Designing a nanobody against a plasmid stabilization protein

The target is a plasmid stabilization protein from the bacterial candidate phyla, or possibly one domain of it. The site is a mostly helical surface with adjoining strands and loops, where hydrophobic side chains lie among lysines and glutamates. All structures and binding outcomes here are computer predictions, not measurements.

Target sequence: MKVVFHKNFKKQYKKLRKKQQDKFNEQLTVFLENPFSLLLGSHPLQGRYDGCRSINVGGDLRAIYEMAEKDVAYFIAIDTHSKLYSS

Starting nanobody: EVQLLESGGGEVQPGGSLRLSCAASGFTVSSGAMSWYRQAPGKQREWVSTILSDGGTYYAESVKGRFTISRDNAKNTLYLQMSSLRAEDTAVYYCARRVFDIDSGYGDPNPVWGQGTLVTVKP

Predicted complex (target, then binder):
């Protein structure tokens, strides 16, 4: 499994506090070995994120990705649940 | 420089136990996720277990209930306590730490691991 980060994801990631960044990095370690783990809360999305999936990062923070190829996950956004779905 | 040195492997009978150690240098084992992997002859690397910085532990289904991951922060060492060993647990075992570079636009980390330690469970 490989991961790629969209420019928007990187922008949002850089705005996170260090503790949140570290938590994402730890969740990414789990994701690389088991992307559909119930511990990540991985689930498909609809609407403007149709074709994408969400994983929990900690608290209300979510990361959104799509599978670009069989073994490539493309992370496009990371923000609180409310900001990702209400803006 | 980040370095990892695995030890504690050997031959055991089915049902036996071993404790693997992973001495780390260049970083603190509690500062992020640490993992164990294994590779049996002719097979691809298989994830075994992960411990997170908060102490949370996760296991592959094939080892759950038999293996315990832990760490000793004073010795900067990661452990894998293996029990109820089976022939299919025979493999070279590696500890690993992944390093991510978000700014490069690539998140395919290159784990740091050593030469590994061989565990052989006799048939």
């Amino acid at each position: 499994m490989k991961v790629v980060f969209h420019k928007n994801f990187k922008k949002q990631y850089k705005k996170l506090r260090k503790k949140q960044q570290d938590k994402f990095n730890e969740q990414l370690t789990v994701f690389l070995e088991n992307p559909f783990s119930l511990l990540l809360g991985s689930h498909p999305l609809q609407g403007r994120y149709d074709g994408c999936r969400s994983i929990n990062v900690g608290g209300d923070l979510r990361a959104i990705y799509e599978m670009a190829e069989k073994d490539v996950a493309y992370f496009i956004a990371i923000d609180t649940h409310s900001k990702l779905y209400s803006s | 420089e980040v370095q990892l040195l695995e030890s504690g492997g050997g031959e055991v009978q089915p049902g036996g136990s071993l404790r693997l150690s992973c001495a780390a240098s260049g970083f603190t084992v509690s500062s992020g996720a640490m993992s164990w992997y294994r590779q049996a002859p002719g097979k691809q690397r298989e994830w075994v277990s992960t411990i997170l910085s908060d102490g949370g532990t996760y296991y592959a289904e094939s080892v759950k209930g038999r293996f315990t991951i832990s760490r000793d922060n004073a010795k900067n060492t990661l452990y894998l306590q293996m029990s109820s060993l089976r022939a299919e647990d025979t493999a070279v075992y590696y500890c690993a730490r992944r390093v991510f570079d978000i700014d490069s636009g690539y998140g395919d980390p290159n784990p740091v691991w050593g030469q590994g330690t061989l565990v052989t469970v006799k048939p």

Numbering is sequential along each chain, not by an antibody scheme. Target residues are labelled as such, and all others belong to the nanobody, whose binding loops are CDR1, CDR2 and CDR3. Each mutant is made from the running best and compared with it.

The first mutant is L52Y/Y106F. L52 in CDR2 rests against target E26 and V30, while Y106 in CDR3 grazes target V3 and F5. The pair is predicted to bind worse than the starting design. No reliable structure emerges, so crowding by the larger ring at 52 is only a guess.

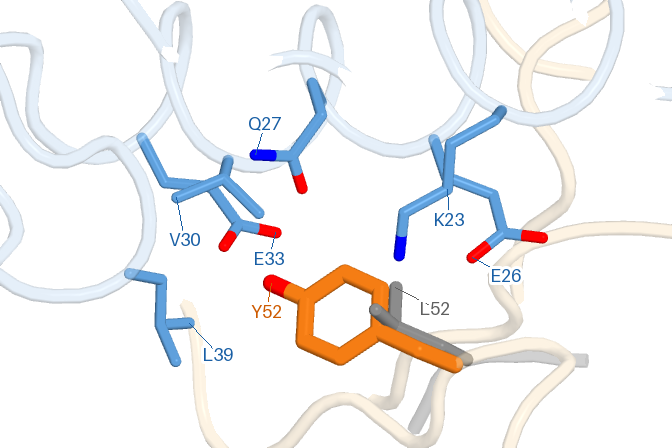
L52Y, with the old side chain in gray, the new one in orange and target residues including E26, V30 and L39 in blue. Dashes in these pictures mark polar contacts in a single prediction; the description keeps to bonds found in a majority of the models.

A33K/P109M replaces a CDR1 alanine lying against target T29 and a CDR3 proline lying against target L32. The modelled interaction gets weaker, and the nanobody's placement is uncertain. Lysine may be too long for the alanine's space, though losing proline could also alter CDR3.

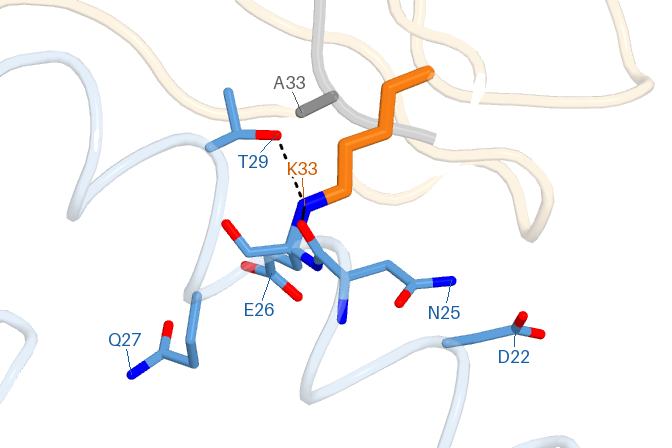
A33K near target N25, E26 and T29.

S53Y changes a CDR2 serine that hydrogen-bonds to target E26 through both backbone and side chain. This substitution is predicted to destabilize the complex. The new contacts cannot be assigned, but tyrosine probably holds its hydroxyl too far out to replace that of serine.

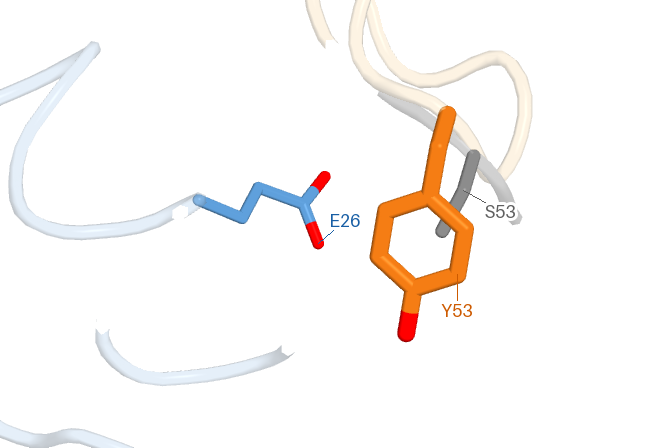
S53Y beside target E26.

In D54Q/F100Q, the CDR2 aspartate being replaced only brushes target K23, whereas the CDR3 phenylalanine presses on target N25, L28 and L32. The mutant comes out behind in the prediction, without a dependable structure. Losing an aromatic ring from a largely hydrophobic patch is a plausible cause, although the two substitutions are not separated.

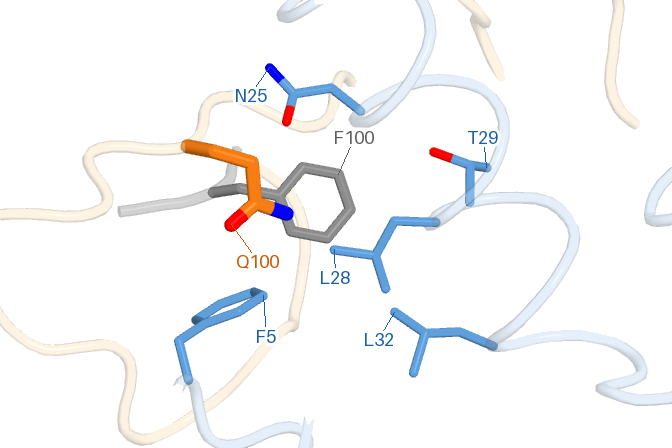
F100Q among target N25, L28 and L32.

Y58A trims a CDR2 tyrosine that leans on target L39. The mutant is predicted to bind far better and becomes the running best. Alanine still reaches target L39, and L52 now does too, while F100 trades target L32 for target F5. These shifts suggest that the tyrosine keeps the nanobody from settling against the site.

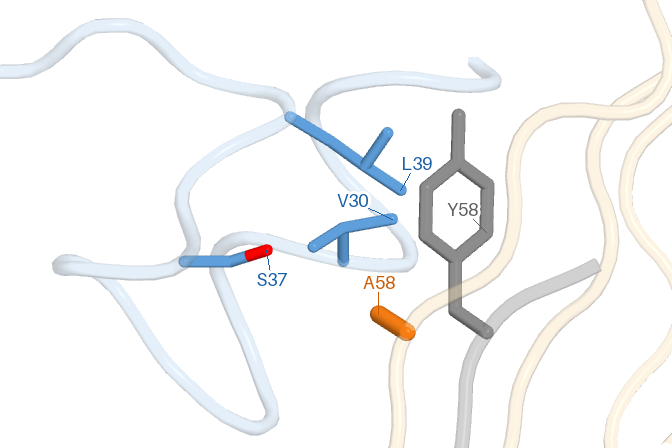
Y58A near target V30, S37 and L39.

With A58 carried forward, G56W puts tryptophan in place of a CDR2 glycine that skims target L39. The modelled interaction weakens. W56 packs against target L39 and the A33 backbone gains a hydrogen bond to target E26, but A58 loses its hold on that leucine. The large ring seems to displace an existing contact.

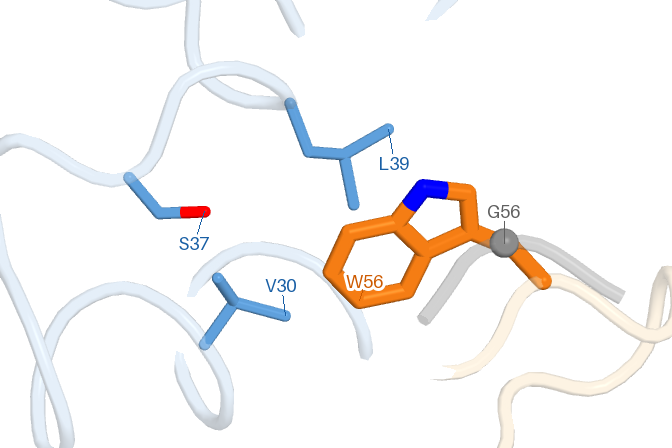
G56W with target V30, S37 and L39.

G32Y/F100R alters a CDR1 glycine in faint contact with target E26, and the phenylalanine now seated among target F5, Y13, N25 and L28. It falls far behind in the prediction, and no trustworthy arrangement is found. Burying arginine's charge among hydrophobic residues would be costly, though the added tyrosine may contribute.

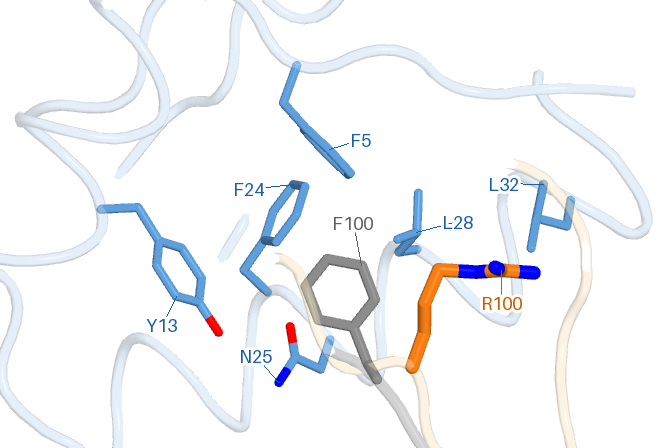
F100R among target F5, Y13, N25 and L28.

D103L swaps a CDR3 aspartate, salt-bridged to target K14, for leucine. The substitution is predicted to stabilize the complex and joins Y58A in the running best. L103 lies against target K10, Y13 and K14. Nearby, F100 gains target T29 and L32 and leaves target F5, while I102 leaves target F9 and K10. An exposed salt bridge often yields little, because both charges are well solvated when apart, so removing the aspartate may let the loop settle at small cost.

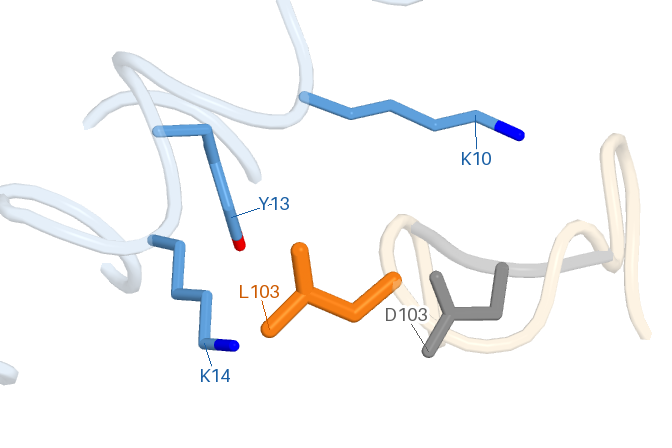
D103L beside target K10, Y13 and K14.

L52Y/G105M revisits the leucine, which now touches target E26, V30 and L39, and replaces a CDR3 glycine at the edge of target K10. Predicted binding is far worse, and the geometry is unresolved. Both mutants containing Y52 lose ground, which casts suspicion on the ring, but each carries a second substitution.

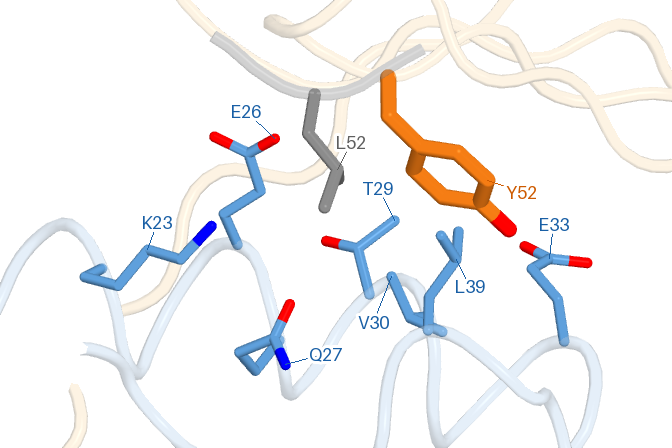
L52Y surrounded by target E26, V30, E33 and L39.

A33T modestly enlarges the CDR1 alanine that sits against target E26 and T29. The modelled interaction becomes much weaker. Threonine keeps only the contact with target T29, and L103 loses target K10. There is apparently too little room against this helix for a branched side chain.

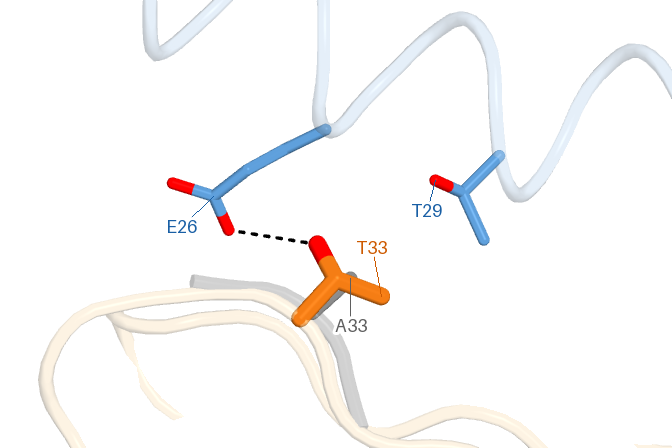
A33T next to target E26 and T29.

G56S gives a small polar side chain to the glycine bordering target L39. Predicted binding is about the same, so the running best stands. Serine makes contact with target L39, showing that an added contact need not bring a gain.

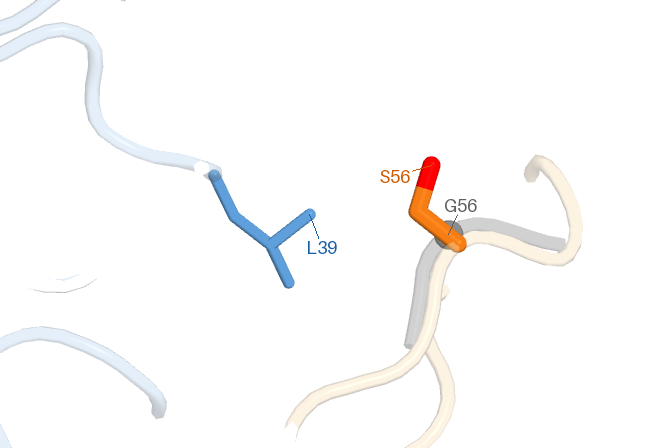
G56S beside target L39.

I102Q replaces a CDR3 isoleucine nestled among target F5, Y13 and F24. The mutant is predicted to bind worse. Glutamine finds no lasting contact, F100 loses target T29 and L32, and L103 loses target K10. New contacts elsewhere, including a backbone hydrogen bond between G107 and target V3, do not compensate. A polar amide probably suits this aromatic cluster poorly.

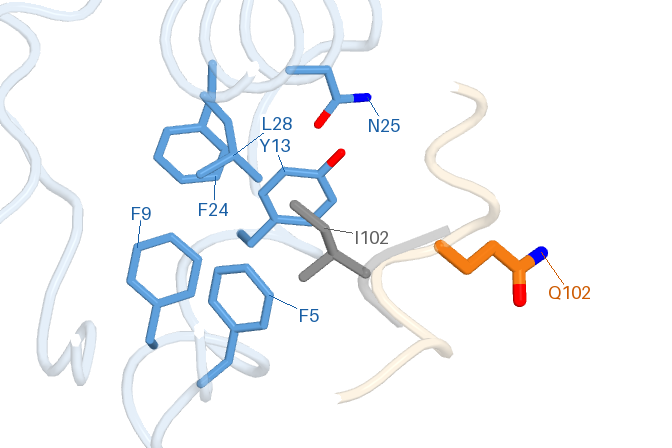
I102Q among target F5, F9, Y13 and F24.

L103G removes the side chain lying along target K10, Y13 and K14. The prediction is essentially unchanged, and L103 stays. Glycine only grazes target K10, so the earlier gain from D103L probably owes more to losing aspartate than to leucine's packing.

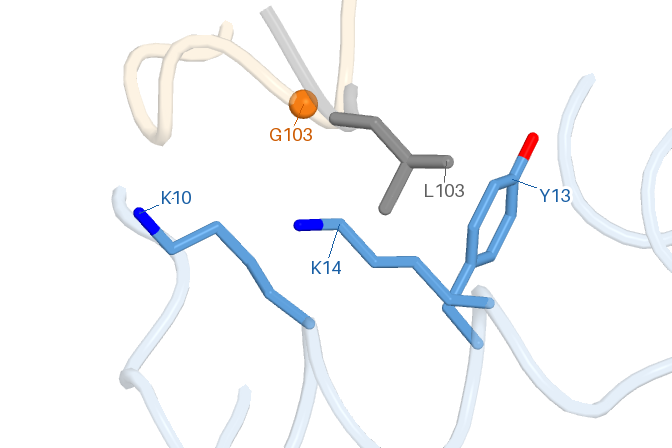
L103G with target K10, Y13 and K14.

A58Y/V99I restores tyrosine where alanine now lightly touches target S37 and L39, and enlarges a CDR3 valine with no persistent target contact. The pair is predicted to destabilize the complex greatly. Y58 presses on target V30 and L39, while I99 stays clear of the target. Given the result of Y58A alone, renewed bulk at 58 is the likely cause.

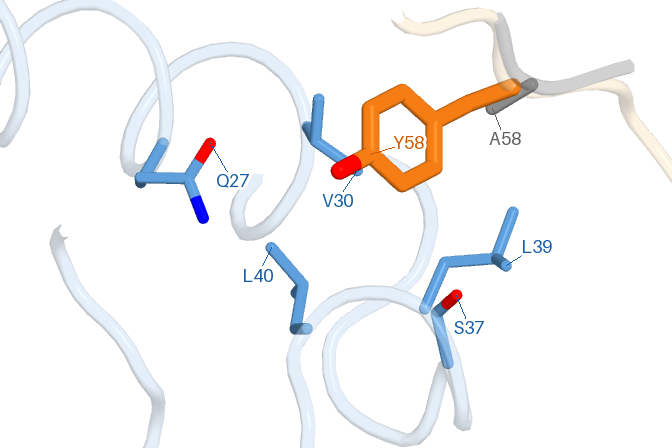
A58Y near target V30, S37 and L39.

R98Y/D108N changes two CDR3 residues. R98 rests on target L32 and forms a salt bridge with target E33, and D108 just brushes target L32. The mutant comes out behind in the prediction. Y98 touches target T29 and hydrogen-bonds to target E33, while N108 skims target M1, K2 and V3. A neutral hydrogen bond may be a poor replacement for this charge pair, though R98Y is not tested alone.

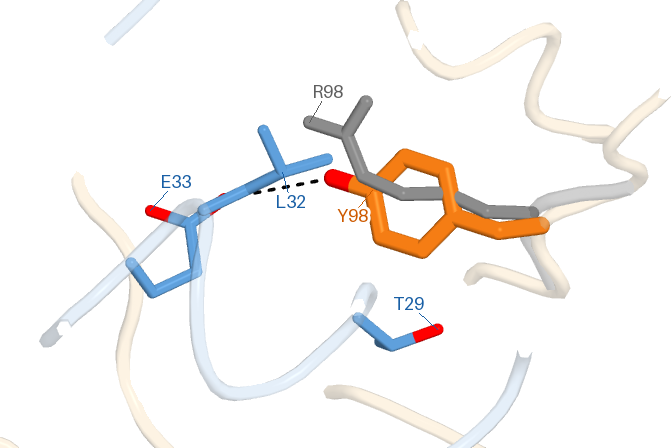
R98Y beside target T29, L32 and E33.

G32Q/G56Y adds side chains to two glycines, in marginal contact with target E26 and L39 respectively. The modelled interaction gets far weaker. Q32 still hardly reaches target E26, Y56 lies against target L39, and the A33 backbone gains a hydrogen bond to target E26. These contacts do not explain the loss, although it echoes the result with a large ring in G56W.

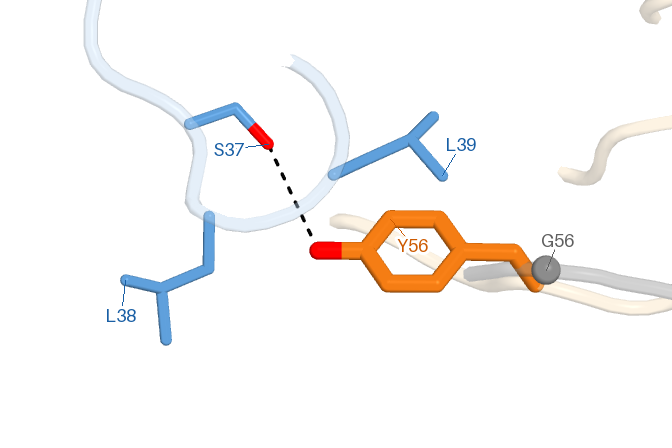
G56Y near target S37, L38 and L39.

T50V exchanges a hydroxyl for a methyl on a CDR2 residue at the fringe of target T29 and V30. It comes out level in the prediction and is not kept. Valine grazes target V30 and L39, the A33 backbone bonds to target E26, and R98 reaches target T29. The hydroxyl appears to matter little.

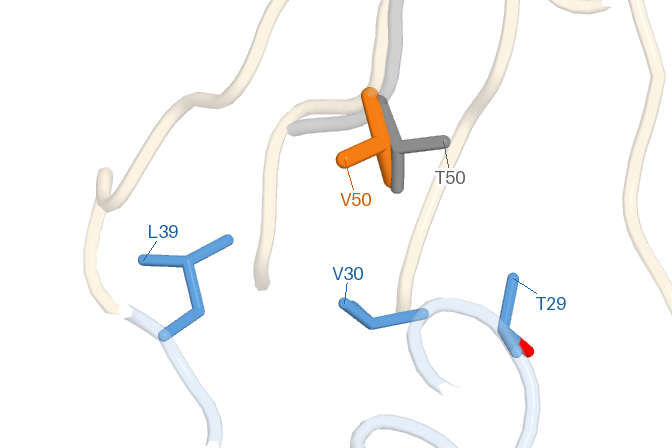
T50V with target T29, V30 and L39.

D108N/P109G alters neighbours in CDR3, an aspartate that scarcely meets target L32 and a proline that now has no stable target contact. The mutant is predicted to bind better and becomes the running best. N108 hydrogen-bonds to the backbone of target V3, while L103 loses target K14. Glycine may free the loop to present the amide to this strand, since N108 makes no such bond in R98Y/D108N, where proline remains. Still, the gain can be credited only to the pair.

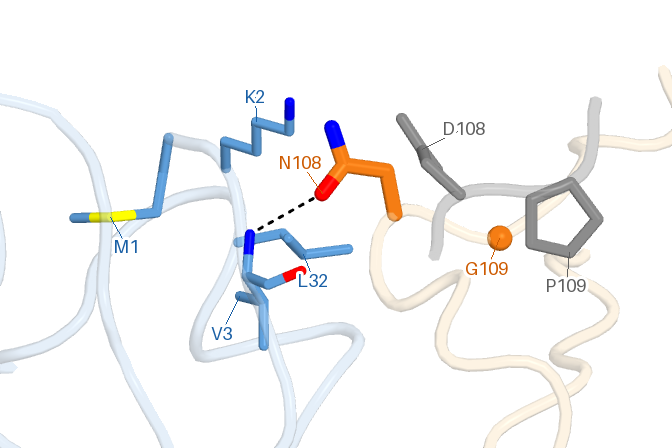
D108N/P109G near target M1, K2, V3 and L32.

The best design overall is Y58A/D103L/D108N/P109G. It is predicted to bind far better than the start, and its interface is modelled with confidence.

Final nanobody: EVQLLESGGGEVQPGGSLRLSCAASGFTVSSGAMSWYRQAPGKQREWVSTILSDGGTAYAESVKGRFTISRDNAKNTLYLQMSSLRAEDTAVYYCARRVFDILSGYGNGNPVWGQGTLVTVKP

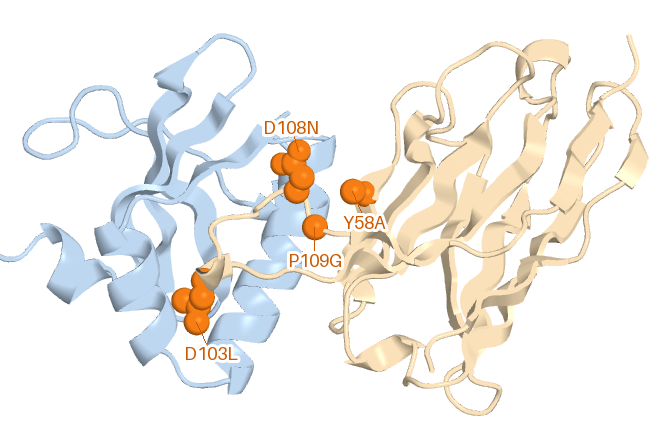
The whole final complex, with the target in pale blue, the nanobody in pale orange and the side chains that differ from the start as orange spheres.

Against this target, the predictions favor hydrophobic CDR3 side chains flanked by well-placed polar groups. F100 covers target N25, L28, T29 and L32, and I102 meets the aromatic cluster of target F5, F9 and Y13. Target E33 takes a salt bridge from R98, a hydrogen bond from framework Y37 and packing from framework W47. In CDR2, aliphatic L52 spans target E26, V30 and L39, D54 pairs with target K23, and the small S53 joins the A33 backbone in hydrogen-bonding to target E26.

The predictions also favor leaving room, with alanine at nanobody positions 33 and 58 and glycine or serine at 56. Leucine or glycine serves better than aspartate at 103, and N108 together with G109 reaches the target's strand. The clearest things to avoid are aromatic bulk at 53, 56 and 58, branching at 33 and a polar residue at 102. Tyrosine at 52, larger residues at 32 and replacement of R98 or F100 also look unfavorable, though that evidence comes only from paired substitutions.